# Side-chain substitutions in a minibinder against an OB domain-containing protein

The site on this OB domain-containing protein poses a problem of mixed chemistry. Aromatic side chains lie among lysines, arginines and carboxylates, so a binder must cover nonpolar surface while accommodating charges of both signs. All structures here are computed, as is every judgment of whether binding rises, falls or holds; nothing is measured.

Target sequence: MNEIETEIEKFDWLIDEETARLLLMEKNKLIERKKIKEAEGNVAIDAKIESKGKIYEKKAIAVIGDESGHCVLKLWDENKKILNYLNEGDCVRIANGIARTGIYGLEINVGKFGSISKIDKKIETKIKFEEGDGIFCLKGKIEKKFPTNLFIDENYEKFSRKIIVDGKEIYLFDERAKDVSKINEGSDVILLWIYKRNGKICATSFSKIIQKQHSESH

Starting 69-residue minibinder: MFSEKSKELIKRAKDADGDDDEKLEIGLEIYKEEKKSGNKPPLTLIKEIAEALDIPEDDLFFEIFINKQ

Each candidate derives from the parent, the best design at that point. Target residues are labelled as such; all others belong to the binder.

## D17N and L43S

The predicted outcome of D17N with L43S is a large loss of binding. Loop residue D17 only grazes target R100, whereas L43, in helix 3, packs against target I152, D153, Y156, E157 and K158. The candidate has no reliable modelled placement, plausibly because small, polar serine cannot fill the leucine's space, although neither substitution is isolated.

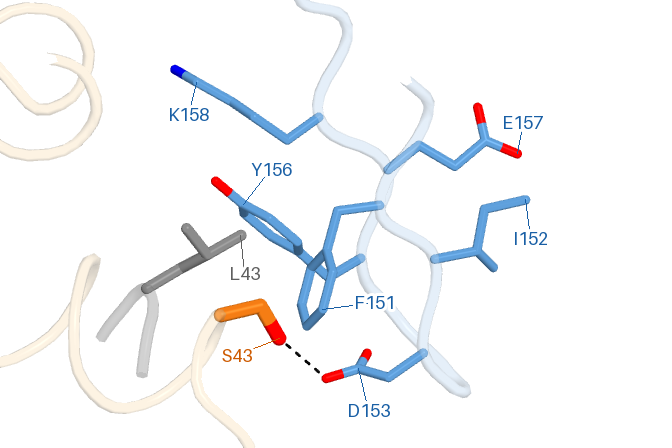
L43S near target Y156 and K158, with old side chains gray, new ones orange and target residues blue. Only one of the repeated predictions is pictured each time, with dashes for its possible hydrogen bonds; the text goes by what most predictions agree on, which may be fewer bonds.

## K47I and P56S

Versus the parent, the K47I/P56S variant is predicted to be the stronger binder. In helix 3, isoleucine keeps the packing on target Y156 while removing a positive charge near target K54, which may relieve repulsion. Loop residue S56 largely gives up the proline's contacts with target I103 and Y104, but D59 now rests against that tyrosine. Both substitutions carry forward.

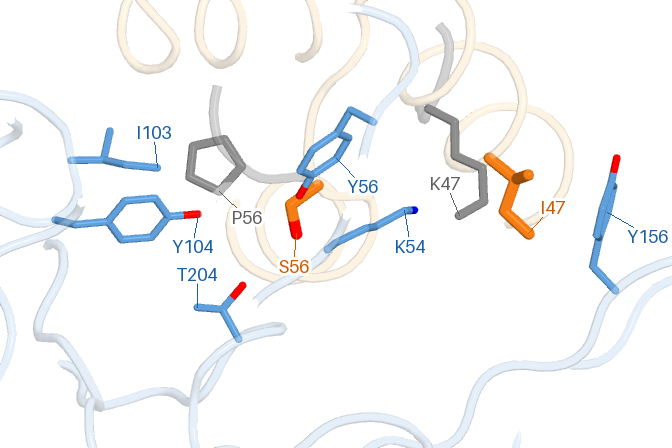
P56S and K47I with target K54, I103, Y104 and Y156.

## D20W and E57A

The binder with D20W and E57A is expected to bind far less avidly than the parent. In helix 2, tryptophan trades salt bridges to target K59 and K74 for packing on target G102 and I103. In helix 4, alanine forfeits a salt bridge to target K158. The new packing apparently cannot replace these charge pairs.

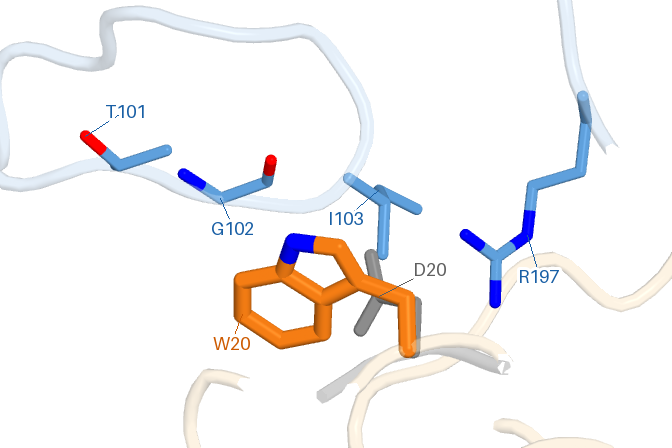
D20W with target G102, I103 and R197, the old binder overlaid on the new pose.

## L43Y and D58G

The computed outcome of L43Y with D58G is a steep drop in binding. Tyrosine still meets target Y156 and K158 but loses target F151 and E157, suggesting a poorer fit. Glycine removes helix 4's D58 salt bridge to target K158 and most of its contact with target F173, and may also loosen the helix.

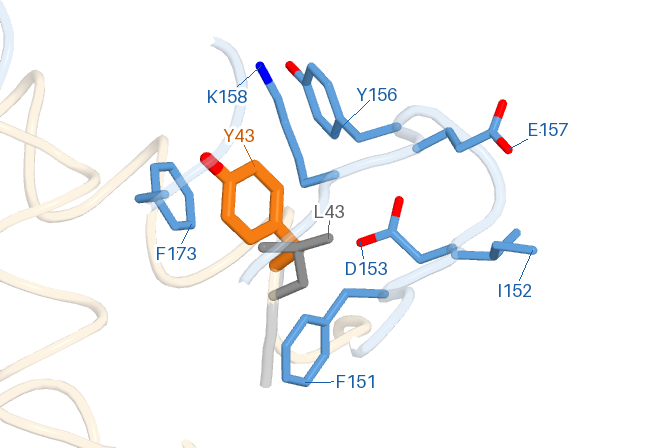
L43Y with target F151, Y156, E157 and K158.

## L43D and D58L

Against the parent, the L43D/D58L variant is predicted to be much the weaker binder. No dependable binding arrangement emerges. The pair puts a charge where leucine packs on aromatic rings and a hydrocarbon where aspartate pairs with lysine, and either mismatch could be responsible.

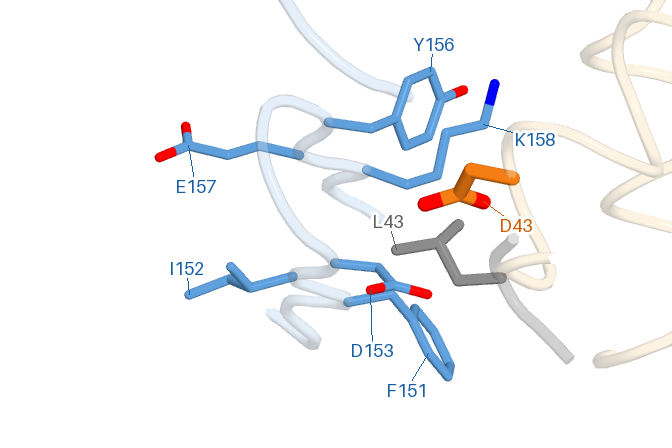
L43D with target F151, D153, Y156 and K158.

## D17G and D21E

With D17G and D21E, the modelled binder holds the target about as avidly as the parent. Glycine loses a backbone hydrogen bond to target R100. In helix 2, the longer E21 preserves both the salt bridge to target R197 and the packing on target I103. The parent is retained.

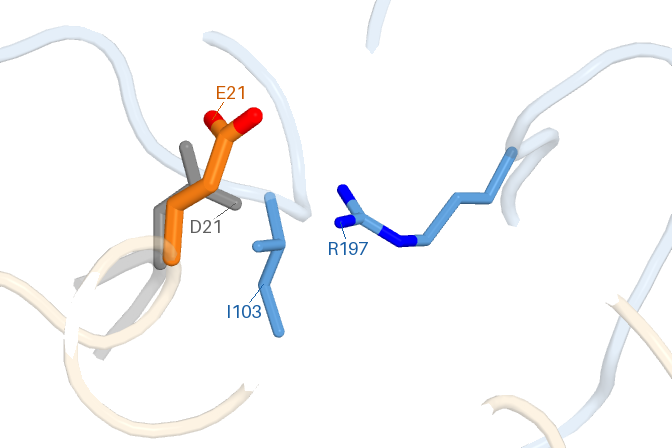
D21E with target I103 and R197.

## E51K and N67I

The predicted outcome of E51K with N67I is a gain in binding. In helix 3, K51 brushes target Y156, where glutamate makes no lasting contact. In helix 4, I67 keeps the asparagine's contact with target N198 and adds target R197, whose aliphatic stem may suit a nonpolar neighbor. The pair enters the parent.

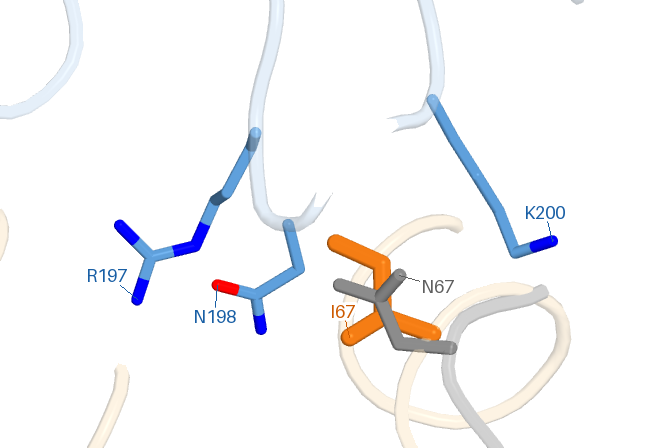
N67I with target R197, N198 and K200.

## D21E and D54G

Relative to the parent, the D21E/D54G variant is probably the weaker binder, by prediction. E21 again preserves its contacts, which points toward the loop substitution. Glycine keeps a backbone hydrogen bond to target K59 but lacks the carboxylate that accepts hydrogen bonds from the backbone of target E57 and K58.

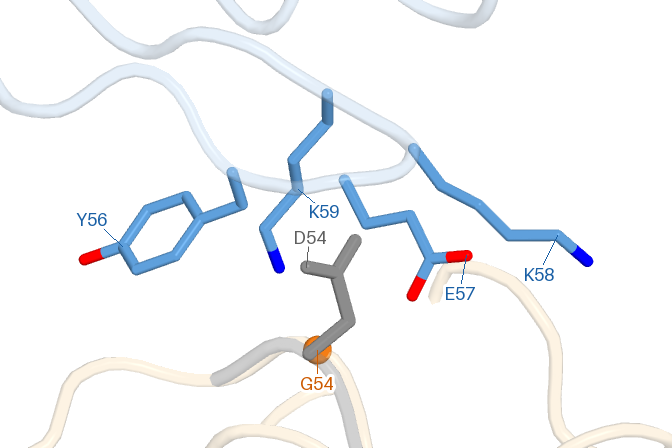
D54G with target E57, K58 and K59.

## D17S, D20E and E48M

The binder carrying D17S, D20E and E48M is expected to bind less avidly than the parent. Position 17 stays marginal, and position 48 in helix 3 stays out of contact. E20 adds a salt bridge to target K59 alongside that to target K74, while D58 loses its bridge to target R176. These contacts do not clearly explain the decline.

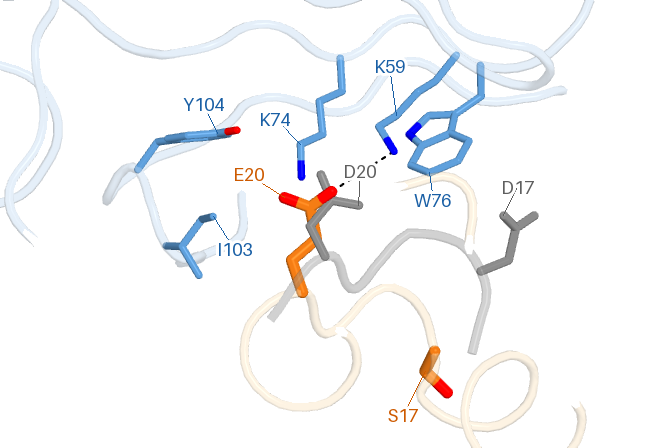
D20E and D17S with target K59, K74 and I103.

## I47D and F61Y

The modelled outcome of I47D with F61Y is a loss of binding. Aspartate gains a hydrogen bond to target Y156, but desolvating a charge beside that ring may be costly. In helix 4, Y61 keeps the phenylalanine's packing on target K158 and F173 but loses target F151.

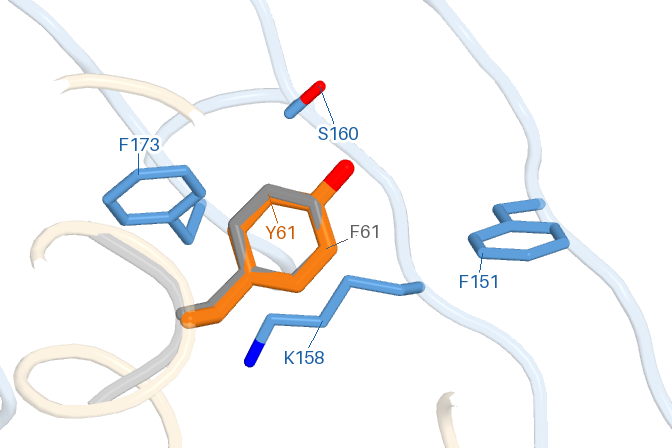
F61Y with target F151, K158 and F173.

## G18L and E57S

Compared with the parent, the G18L/E57S variant is predicted to be a far weaker binder. Leucine loses the glycine's backbone hydrogen bond to target R100, perhaps by reshaping the loop, although D19 now pairs with that arginine. Serine removes a charge near target D174, yet D58 loses its salt bridge to target R176.

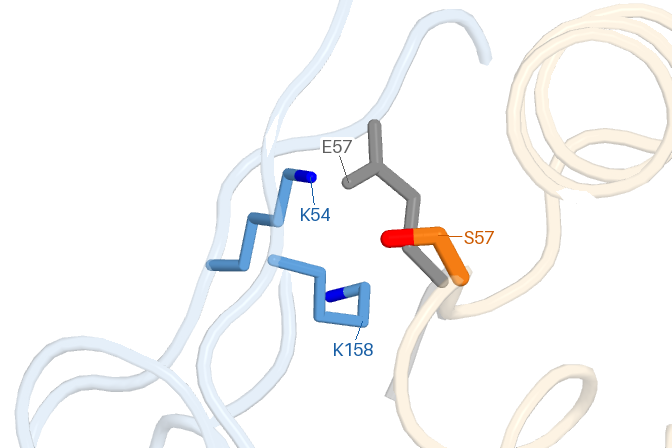
E57S with target K54 and K158.

## E63A and I67L

With E63A and I67L, the binder should, as computed, hold the target about as avidly as the parent. Alanine gives up a helix 4 salt bridge to target R197, while leucine keeps the isoleucine's contacts and adds target K200. The effects may be small or may cancel; neither substitution is kept.

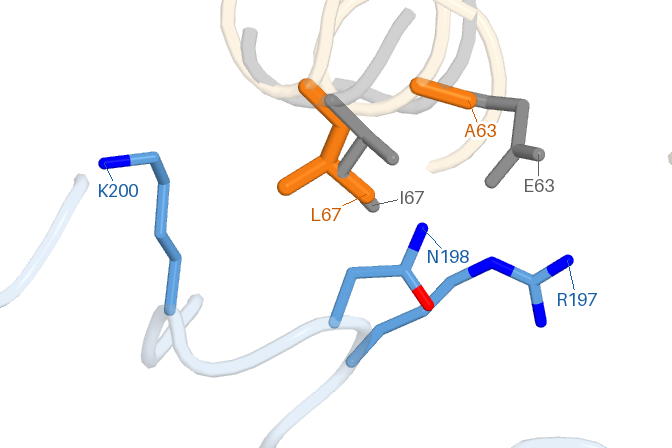
I67L and E63A with target R197, N198 and K200.

## S3T and D21E

The predicted outcome of S3T with D21E is no real change in binding. Position 3, in the N-terminal loop, makes no persistent target contact, and E21 engages target I103 and R197 as aspartate does. The parent stands.

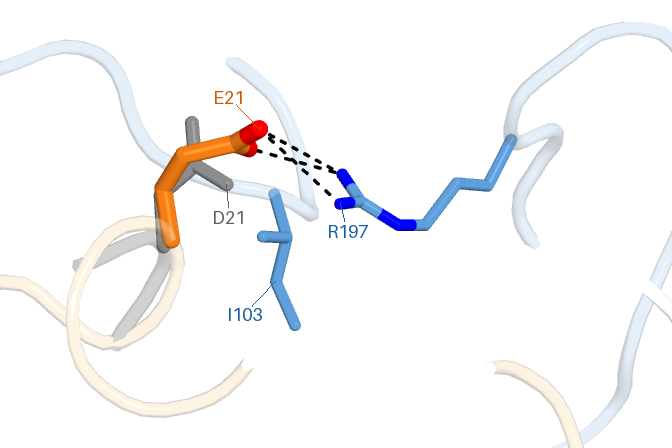
D21E beside target I103 and R197.

## E63M and K68R

Versus the parent, the E63M/K68R variant is modelled as an equally good binder. Methionine reduces the salt bridge with target R197 to a glancing contact, again suggesting that this bridge is dispensable. At the end of helix 4, arginine loses the lysine's faint contact with target N198. Neither is adopted.

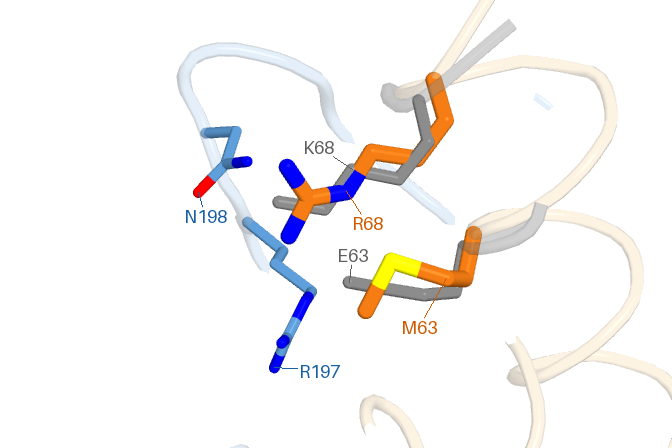
E63M and K68R with target R197 and N198.

## E48W and E57Q

The binder with E48W and E57Q is predicted to bind less avidly than the parent. Neither new side chain holds a target contact, and the binder sits differently on the site. Removing the E57 charge once more accompanies a loss, but local contacts do not explain it.

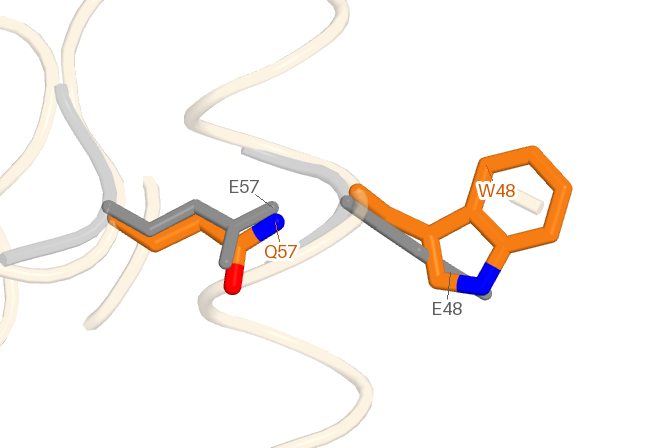
E57Q and E48W, with the old binder overlaid on the new pose and no target residue near enough to draw.

## K51A, F61Y and F62I

The computed outcome of K51A, F61Y and F62I is essentially unchanged binding. Alanine drops a marginal contact with target Y156. In helix 4, I62 keeps target F173 and C202 but loses the ring's reach to target Y171, Y195 and K200. New hydrogen bonds from Y61 to target S160 and from D58 to target T204 may compensate. Tyrosine is thus tolerated here, hinting that I47D drives the earlier I47D/F61Y loss. The parent remains.

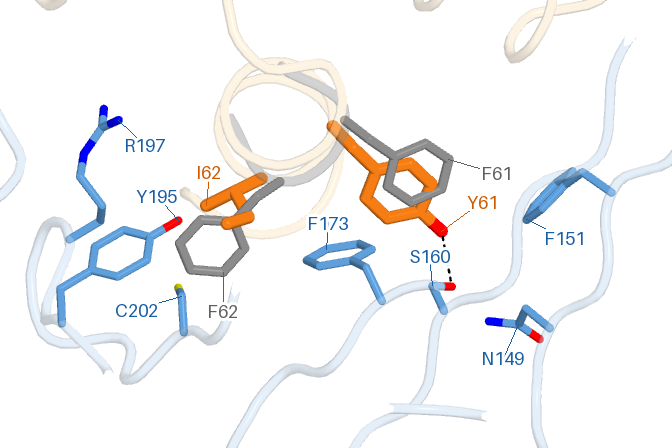
F62I and F61Y with target F151, S160, F173 and C202.

## D21E, P41G and F65V

Against the parent, the D21E/P41G/F65V variant is predicted to be the stronger binder. Loop residue G41 exchanges the proline's packing on target D153 for a backbone hydrogen bond to target E154. In helix 4, V65 packs on target F151, which the parent's phenylalanine does not steadily reach. E21 keeps the same contacts, so the other two are likelier contributors. All three carry forward.

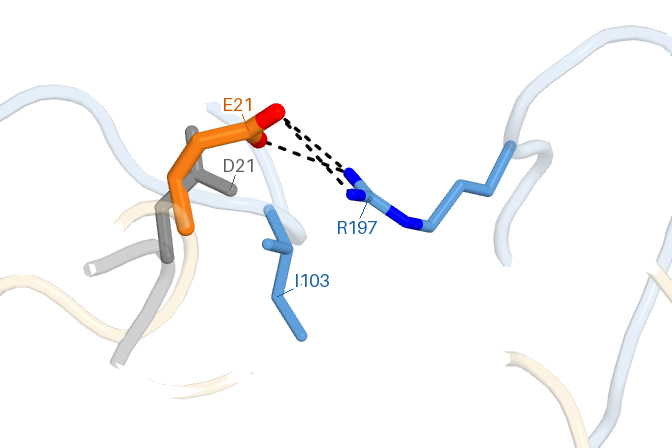
D21E next to target I103 and R197.

## What the target wants from a binder

The best design combines D21E, P41G, K47I, E51K, P56S, F65V and N67I. It has a confidently modelled interface and is predicted to bind far better than the starting design.

Final sequence: MFSEKSKELIKRAKDADGDDEEKLEIGLEIYKEEKKSGNKGPLTLIIEIAKALDISEDDLFFEIVIIKQ

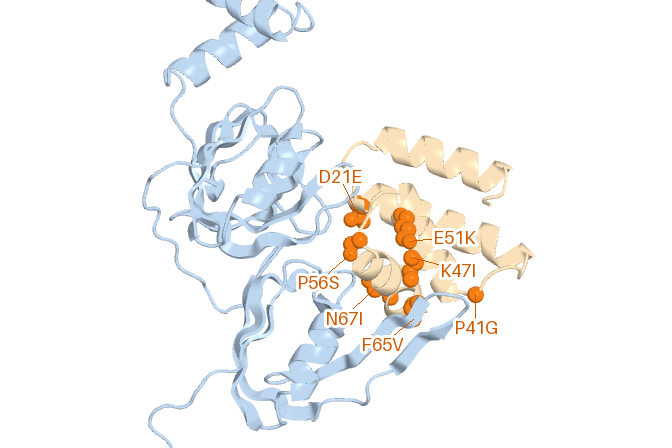
The final complex, with the target pale blue, the binder pale orange and substituted side chains as orange spheres.

The predictions favor nonpolar packing bordered by carboxylates. L43 and I47 cover target Y156, while F61, F62, V65 and I66 cover the patch formed by target F151, Y171 and F173. Position 67 suits isoleucine or leucine beside target R197, and a flexible glycine at 41 appears helpful.

Among the acids, D20 pairs with target K74, either acid at 21 with target R197, and D58 with target K158 and R176. D54 hydrogen-bonds to the backbone of a target loop, and D59 to target Y104, Y195 and T204. Position 63 appears permissive.

Substitutions to avoid, by these predictions, are serine, aspartate or tyrosine at 43, a charge at 47, a bulky residue at 18, and removal of the acid at 20, 54, 57 or 58. Each is seen only alongside other substitutions, so its individual cost remains an inference.